# Nanobody substitutions against the arsenate reductase ArsC

The target is ArsC from a Chloroflexota bacterium, possibly a single domain of it: MSKDQIDVLFVCTHNAGRSVAAKTIFNDRASKLGLEMRAQSAGTAPGARINPAVQRVLESFNLDASQEVPKLMTDEMLQRGPRTVTMGCEVDAESCPAINFADVDDWGLPDPSKMSSDDEIVPLIHDIARRVNTLIHEMTSGR

The starting nanobody, numbered sequentially along its chain, is: EVQLVESGGGLVQAGGSLRLSCVASGIWLNMQIWAWYRQPPGNERDWVATIFSFHYRNADSVKGRFTVSRDNAKNTLYLQMNSLEPEDTATYYCWDTPQTIWGQGTLVTVSS

Predicted complex (target, then binder):
């Protein structure tokens, strides 16, 4: 299986919280379900490092984001034709690229960098997991 | 679709214990995140505890007092609540990844 495979692309501004969490959860669930689909994540203005609180919360659920490095969304990623999901364009529209693809959705998720505790991030991770579950179901049912 | 039904709530004195149950029915996926939330009277719903695979995490406010567990043979999630305090008074709701609608919940009232 190619590590360059991108069936889903999760995008947020910094690629340090929401999109990293979505990628991590998607790939964990796809793997455990025996699916070949894989996700990547990217940012429109990537930060320097993964949000430490997001990383700690993911790790508390045995979800490893320790090797993730925020990275810029590239034309090459988009040209592969992945299903693209933006995390919070409605919240941070100035950094959101103009995406003209048939399969673009925005999840409108709150920015974890504005949350004051790790426990406050847990419901965000729950919401991402629910949306990933729905997305996987749609992709496997409705090909 | 998964349906979740909470039970086991009731009136208990401070310092007491209760065990809540959440029975899942319908199509069930092994890799679900199962959680408890609670809504104190007049307040928003707050996260309490989560179980994922063989790992769990409790909110700081209940750490050391509450234990989340599951019995896969019965499709049941449990919340063991010990050393209950009046601040634990709330309607308790079960949650998992396929759920899109909150259920009725189960009321826990802790008297001083």
């Amino acid at each position: 299986m190619s590590k360059d495979q991108i069936d889903v692309l999760f995008v947020c501004t910094h690629n340090a919280g929401r999109s990293v969490a979505a990628k991590t959860i998607f790939n964990d669930r796809a793997s455990k379900l025996g699916l070949e689909m894989r996700a990547q994540s990217a940012g429109t203005a990537p930060g320097a490092r993964i949000n430490p609180a997001v990383q700690r919360v993911l790790e508390s659920f045995n979800l490893d984001a320790s090797q993730e490095v925020p990275k810029l969304m590239t034309d090459e990623m988009l040209q592969r034709g992945p299903r693209t999901v933006t995390m919070g364009c409605e919240v941070d529209a100035e950094s959101c690229p103009a995406i003209n693809f048939a399969d673009v959705d925005d999840w409108g998720l709150p920015d974890p960098s504005k949350m004051s505790s790790d426990d406050e991030i847990v419901p965000l991770i729950h919401d991402i997991a629910r949306r990933v579950n729905t997305l996987i179901h749609e992709m496997t049912s409705g090909r | 679709e998964v349906q979740l039904v909470e039970s086991g709530g009731g009136l208990v004195q401070a310092g007491g214990s209760l065990r809540l149950s959440c029975v899942a029915s319908g199509i069930w996926l092994n890799m679900q995140i199962w959680a408890w939330y609670r809504q104190p009277p007049g307040n928003e719903r707050d996260w309490v505890a989560t179980i994922f695979s063989f790992h769990y995490r409790n909110a700081d406010s209940v750490k050391g007092r509450f234990t989340v567990s599951r019995d896969n043979a019965k499709n049941t999630l449990y919340l063991q609540m010990n050393s209950l305090e009046p601040e634990d008074t709330a309607t308790y709701y079960c949650w998992d990844t396929p759920q899109t609608i909150w259920g009725q919940g189960t009321l826990v009232t802790v008297s001083s």

All structures and binding effects here come from computation, and none has been measured.

## CDR contacts along the target's helices

What does R57Y+T100D do to the starting design? In the binder's CDR2, Arg57 rests against the target's Phe61 and forms a salt bridge with its Asp119. In CDR3, Thr100 grazes the target's Arg130.

Prediction: The pair strongly destabilizes the complex, and no reliable binding pose emerges. Tyrosine cannot replace arginine's charge, so losing the salt bridge is a plausible cause, although Asp100 may contribute.

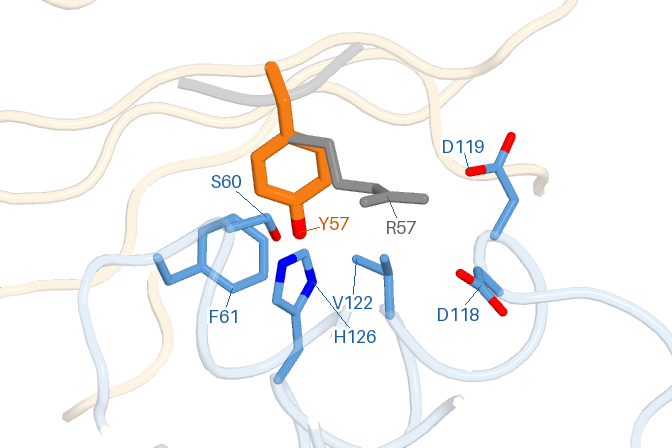
R57Y, overlaid on the starting pose near the target's Phe61 and Asp119, with the old side chain gray, the new one orange and target residues blue. The close-ups each come from a single predicted structure, whose polar contacts are dashed; the description keeps to bonds found in a majority of the models.

How does F52T+T97F fare? The binder's Phe52, in CDR2, lies against the target's Phe61, and Thr97, in CDR3, against its Ala129.

Prediction: Binding is greatly reduced, with no dependable placement of the nanobody. One substitution removes an aromatic contact and the other adds bulk against a helix, and either could be responsible.

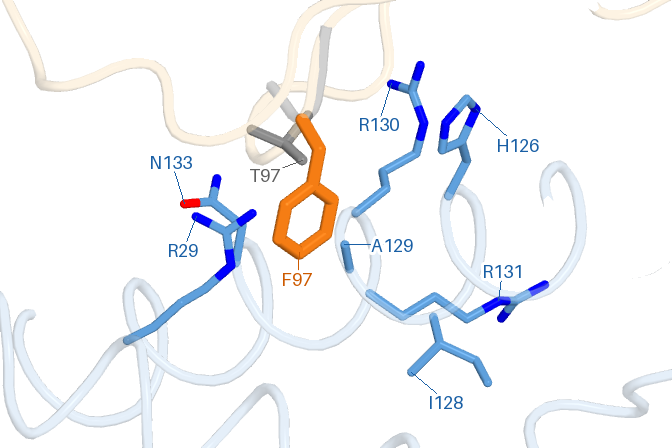
T97F, overlaid on the starting pose near the target's His126, Ala129 and Arg130.

What happens with Q32H+P98N? The binder's Gln32, in CDR1, brushes the target's Arg29, while Pro98, in CDR3, just reaches its Asn133.

Prediction: This is a large gain, and the variant becomes the current lead, carrying both substitutions forward. His32 still only brushes Arg29, but Asn98 hydrogen-bonds to Asn133. An amide offers polar groups that proline lacks, which may explain the gain, though neither substitution is tested alone.

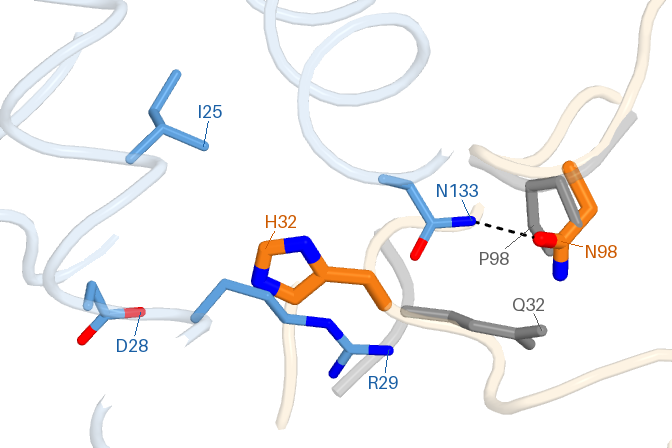
Q32H+P98N beside the target's Arg29 and Asn133.

How does the current lead respond to L29T+F52M? The binder's Leu29, in CDR1, has no persistent target contact. Phe52 now sits against the target's Phe61 and Leu63.

Prediction: Binding is essentially unchanged, so the lead stays. Thr29 makes no lasting contact either, and Met52 keeps both hydrophobic partners. Elsewhere, the binder's His55 gains contact with Phe61, and its Thr97 loses contact with the target's Arg130. A flexible nonpolar chain can apparently stand in for the ring at 52.

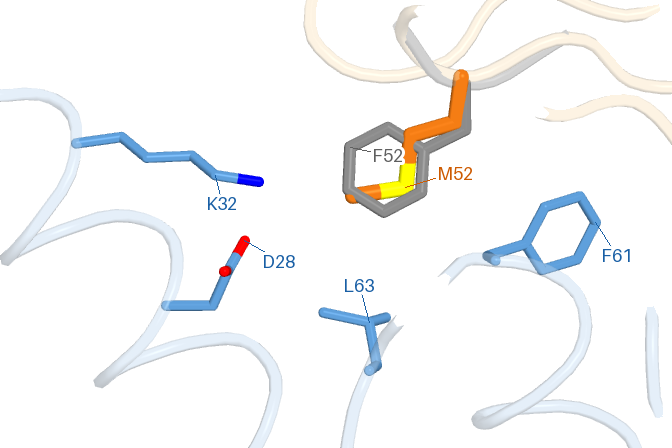
F52M beside the target's Phe61 and Leu63.

## The surface around the target's His126 and Ala129

What is the effect of N58Y+T97F? The binder's Asn58, in CDR2, does not consistently reach the target, whereas Thr97 nestles against the target's Ala129 and Arg130.

Prediction: Affinity falls sharply, and the complex cannot be modelled with confidence. Since Asn58 has no contact to lose, suspicion falls mainly on Phe97, which may be too large for its place.

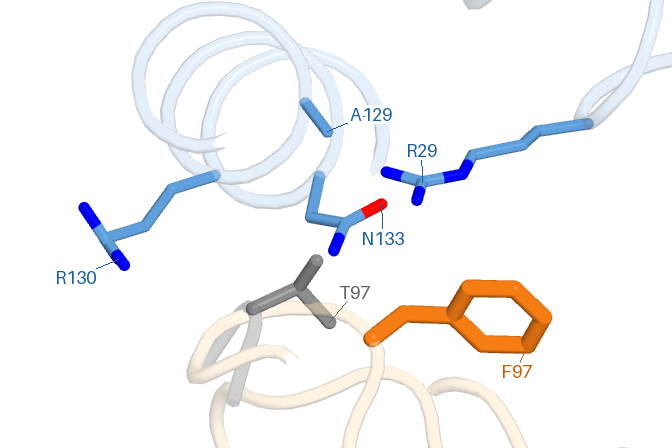
T97F near the target's Ala129, Arg130 and Asn133.

What about T97N+Q99E, both in CDR3? The binder's Thr97 contacts the target's Ala129 and Arg130, and Gln99 skims that same arginine.

Prediction: The result is a large loss, with no trustworthy pose. Glutamate might seem a natural partner for Arg130, but no benefit shows in this pair. Asparagine lacks threonine's methyl group and branched shape, so position 97 may be sensitive to more than bulk.

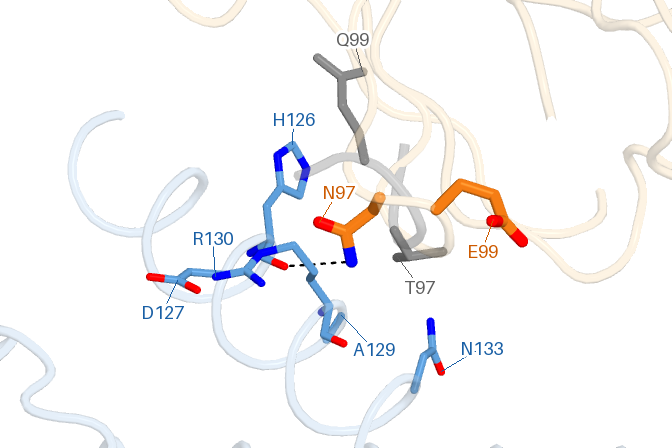
T97N+Q99E near the target's Ala129 and Arg130.

How does T50A+F52Y affect CDR2? The binder's Thr50 touches the target's Phe61 and His126 and hydrogen-bonds to the histidine. Phe52 contacts the target's Phe61 and Leu63.

Prediction: Binding is much reduced. Tyr52 keeps its hydrophobic partners and adds hydrogen bonds to the target's Asp28 and Lys32, but Ala50 retains only Phe61. The binder's Tyr37 also loses the target's Pro123, while its Ile33, Trp47 and His55 gain contacts with His126, the Asp119 backbone and Phe61, respectively. Losing the Thr50 link to His126 may outweigh all these additions.

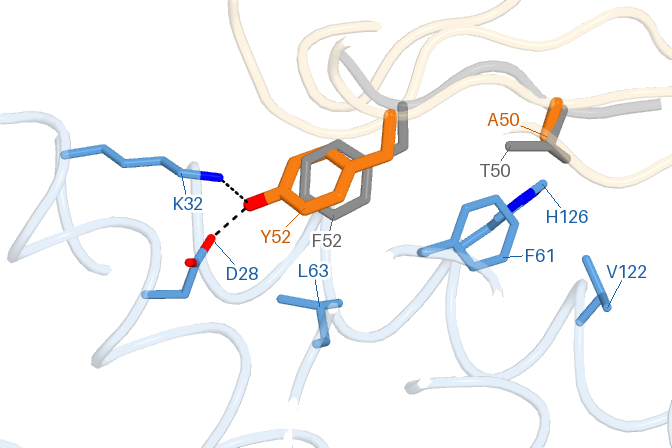
T50A+F52Y among the target's Asp28, Lys32, Phe61, Leu63 and His126.

What follows from T50W+Q99Y? The binder's Thr50 sits against the target's Phe61 and His126, hydrogen-bonding to the latter, and Gln99 lightly touches its Arg130.

Prediction: The complex is heavily destabilized and has no well-defined arrangement. Tryptophan removes the hydroxyl and probably crowds the space between Phe61 and His126, though Tyr99 could share the blame.

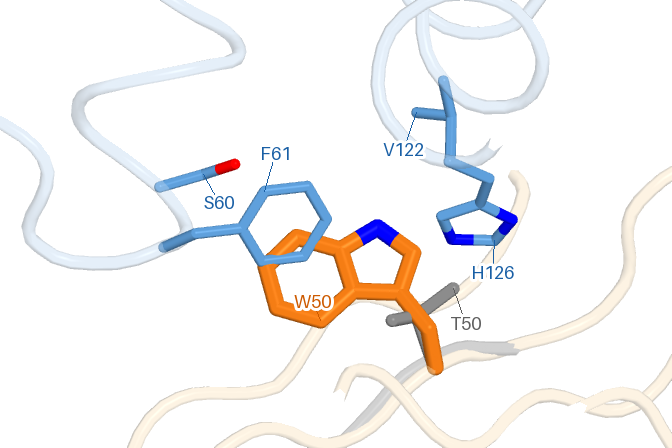
T50W, overlaid on the lead's pose near the target's Phe61 and His126.

How do the binder's threonines respond to T50I+T97F? Thr50 contacts the target's Phe61 and hydrogen-bonds to its His126, while Thr97 meets its Ala129 and Arg130.

Prediction: Affinity drops steeply, and the pose is uncertain. Isoleucine keeps threonine's branching without its hydrogen bond. However, T97F also appears in other large losses, so this says little about Ile50 itself.

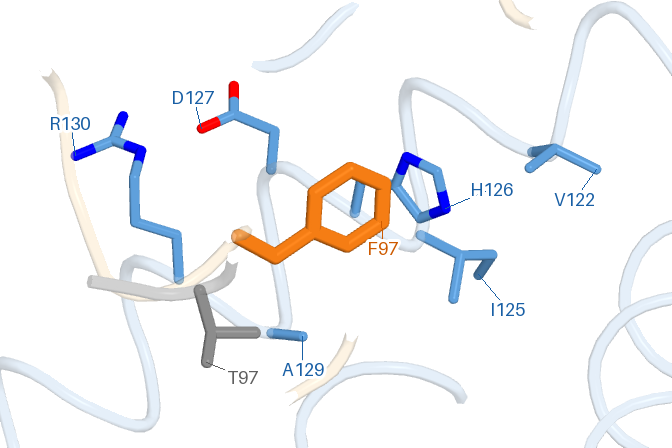
T97F, overlaid on the lead's pose near the target's His126, Ala129 and Arg130.

What does I33L+Q99L change? The binder's Ile33, in CDR1, makes glancing contact with the target's His126 and Ala129, as Gln99 does with its Arg130.

Prediction: A large loss follows, without a credible bound structure. Such light contacts do not explain it. Ile33 may help shape the binder's own surface, or leucine may be unsuitable at 99.

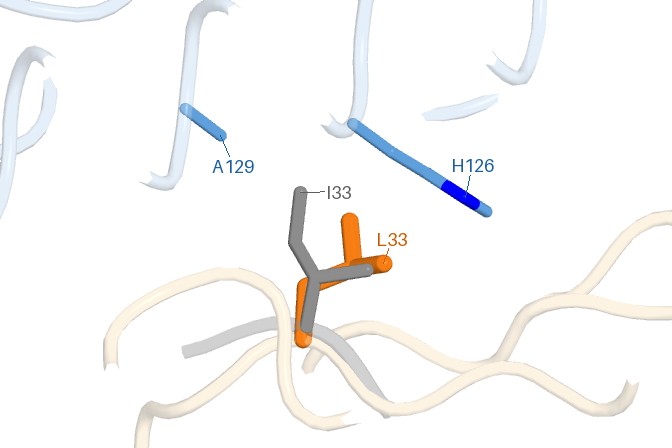
I33L, overlaid on the lead's pose near the target's His126 and Ala129.

What comes of I33S+A59K? The binder's Ile33 just reaches the target's His126 and Ala129, and Ala59, in CDR2, grazes its Asp119.

Prediction: Binding is far weaker, and no convincing pose is found. Placing lysine near the acidic Asp119 brings no evident benefit in this pair. Both Ile33 replacements accompany large losses, which hints that its shape matters without proving it.

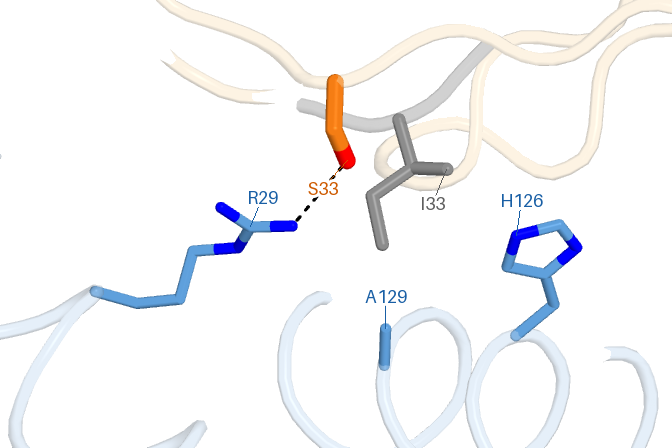
I33S near the target's Arg29, His126 and Ala129.

## The target's Phe61 patch and the surrounding rim

How does F52W+Q99G compare with the current lead? The binder's Phe52 lies against the target's Phe61 and Leu63, and Gln99 skims its Arg130.

Prediction: Binding is improved, and this variant becomes the current lead with both substitutions kept. Trp52 holds the existing contacts and also reaches the target's Ile25, Ile125 and Ala129, while Gly99 still only skims Arg130. The binder's His55 gains contact with Phe61, and its Thr97 eases away from Arg130. The larger ring probably fills the hydrophobic patch more completely, although glycine's contribution cannot be separated.

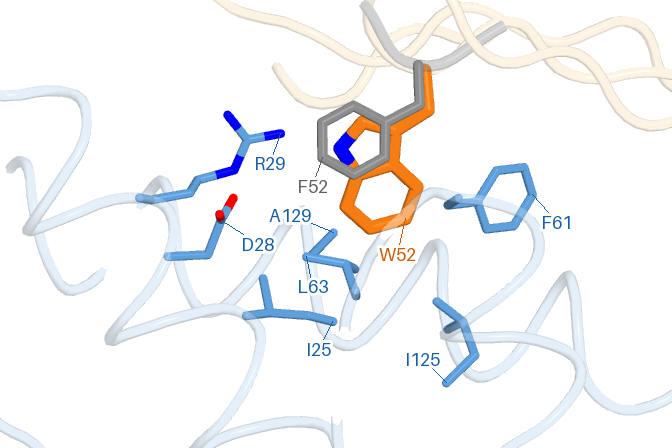
F52W among the target's Ile25, Phe61, Leu63, Ile125 and Ala129.

What does W52T+T97F do to this lead? The binder's Trp52 spans the target's Ile25, Phe61, Leu63, Ile125 and Ala129. Thr97 now only brushes the target's Ala129, Arg130 and Asn133.

Prediction: The complex is strongly destabilized, leaving the nanobody's position unresolved. Threonine is probably too small to cover the patch, but with Phe97 also present its own cost is unknown.

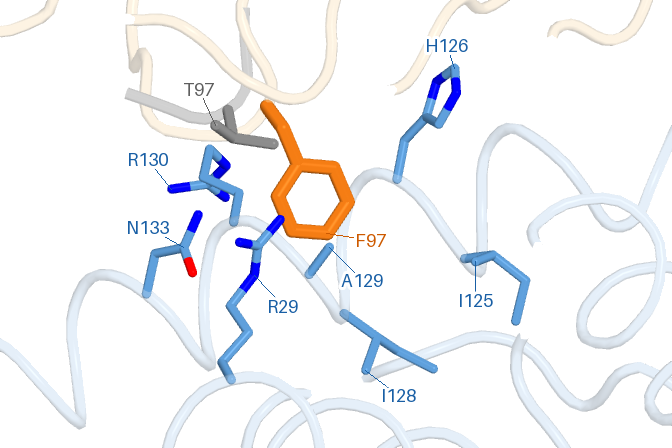
T97F, overlaid on the lead's pose near the target's Ala129, Arg130 and Asn133.

How does F54V+T97F turn out? The binder's Phe54, in CDR2, has no regular target partner, and Thr97 lightly touches the target's Ala129, Arg130 and Asn133.

Prediction: This is a large loss, with no reliable complex. Phe97 is the likelier cause, since even a lightly touching residue may have little room to grow.

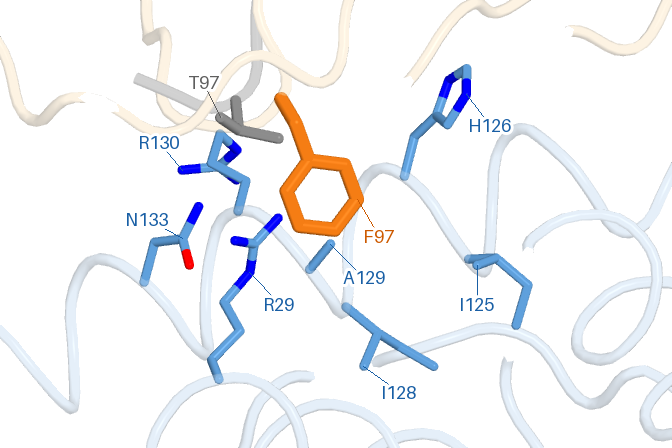
T97F, overlaid on the lead's pose beside the target's His126, Ala129 and Asn133.

What happens with M31R+T100V? The binder's Met31, in CDR1, rests against the target's Lys32, and Thr100 grazes its Arg130.

Prediction: Affinity is greatly reduced, and no pose can be trusted. Arg31 would bring positive charge close to the target's Lys32 and Arg29, so repulsion is a reasonable guess, though Val100 may also matter.

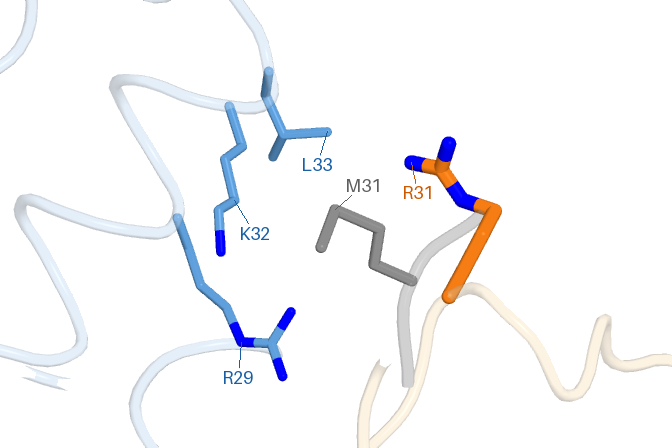
M31R, overlaid on the lead's pose near the target's Arg29 and Lys32.

What is the effect of H55A+T100D? The binder's His55, in CDR2, contacts the target's Phe61 and Asn62, while Thr100 just reaches its Arg130.

Prediction: Binding stays about level, and neither substitution is kept. Ala55 retains Phe61 but loses Asn62, while Asp100 settles against Arg130 and forms a salt bridge. The effects may cancel, or both may be small. That Asp100 is tolerated here points to R57Y as the likelier problem in R57Y+T100D.

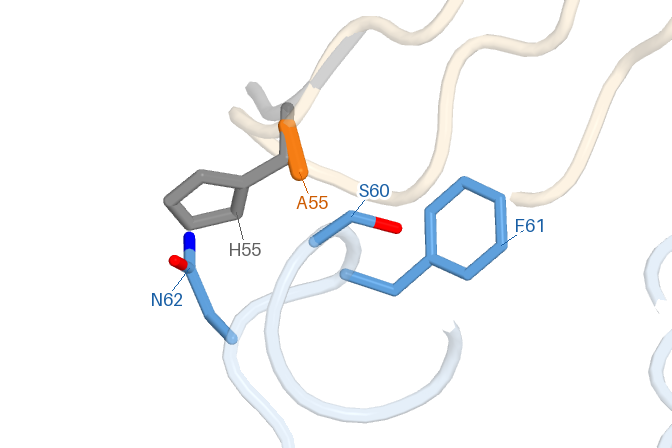
H55A beside the target's Ser60, Phe61 and Asn62.

How does S53Q+F54V fare? Neither Ser53 nor Phe54, both in the binder's CDR2, keeps up a contact with the target.

Prediction: There is no appreciable change, and the lead stays. Gln53 brushes the target's Arg29 and Lys32, while Val54 finds no lasting partner. Tolerance of Val54 here supports the inference that Phe97 drives the loss in F54V+T97F.

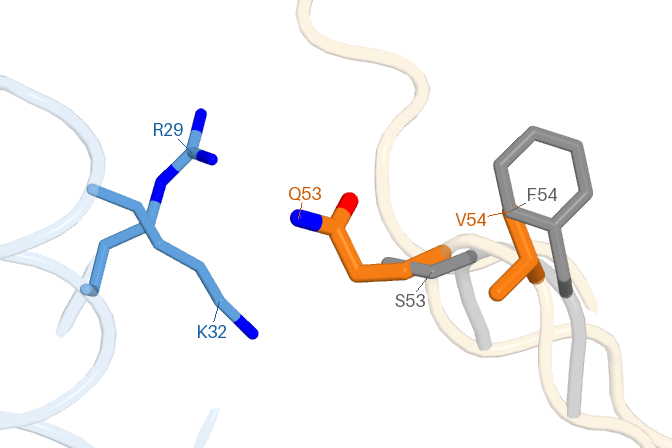
S53Q+F54V near the target's Arg29 and Lys32.

## The interface as a whole

The best design carries Q32H+F52W+P98N+Q99G. It has a confidently modelled interface and is predicted to bind far better than the starting nanobody.

Its sequence is: EVQLVESGGGLVQAGGSLRLSCVASGIWLNMHIWAWYRQPPGNERDWVATIWSFHYRNADSVKGRFTVSRDNAKNTLYLQMNSLEPEDTATYYCWDTNGTIWGQGTLVTVSS

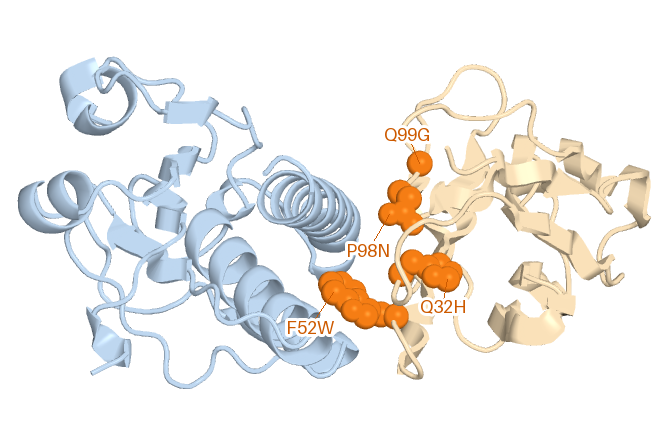
The final complex, with the target pale blue, the binder pale orange and side chains that differ from the start shown as orange spheres.

The predictions favor a large hydrophobic side chain at binder position 52, ideally tryptophan, covering the target's patch around Phe61 and Ile125. They favor keeping the small, polar Thr50, which joins the binder's Tyr37 in hydrogen-bonding to the target's His126, and the positive Arg57 opposite the target's Asp119.

Contacts that no variant tests complete the interface. The binder's Trp47 lies against the target's Asp119, Val122 and Pro123, Trp95 against His126 and Arg130, and Trp28 against His137, while the backbone of the binder's Asp60 hydrogen-bonds to Asp119. The His32 and Asn98 pair is worth keeping, although Asn98's hydrogen bond is not among the final model's main contacts. Binder positions 29, 53, 54 and 55 appear more forgiving.

Because substitutions come in pairs, the cautions are inferences. The predictions argue most consistently against phenylalanine at binder position 97, where the compact threonine is favored. They also discourage replacing Thr50, Ile33 or Arg57, and placing positive charge at 31, beside the target's Lys32.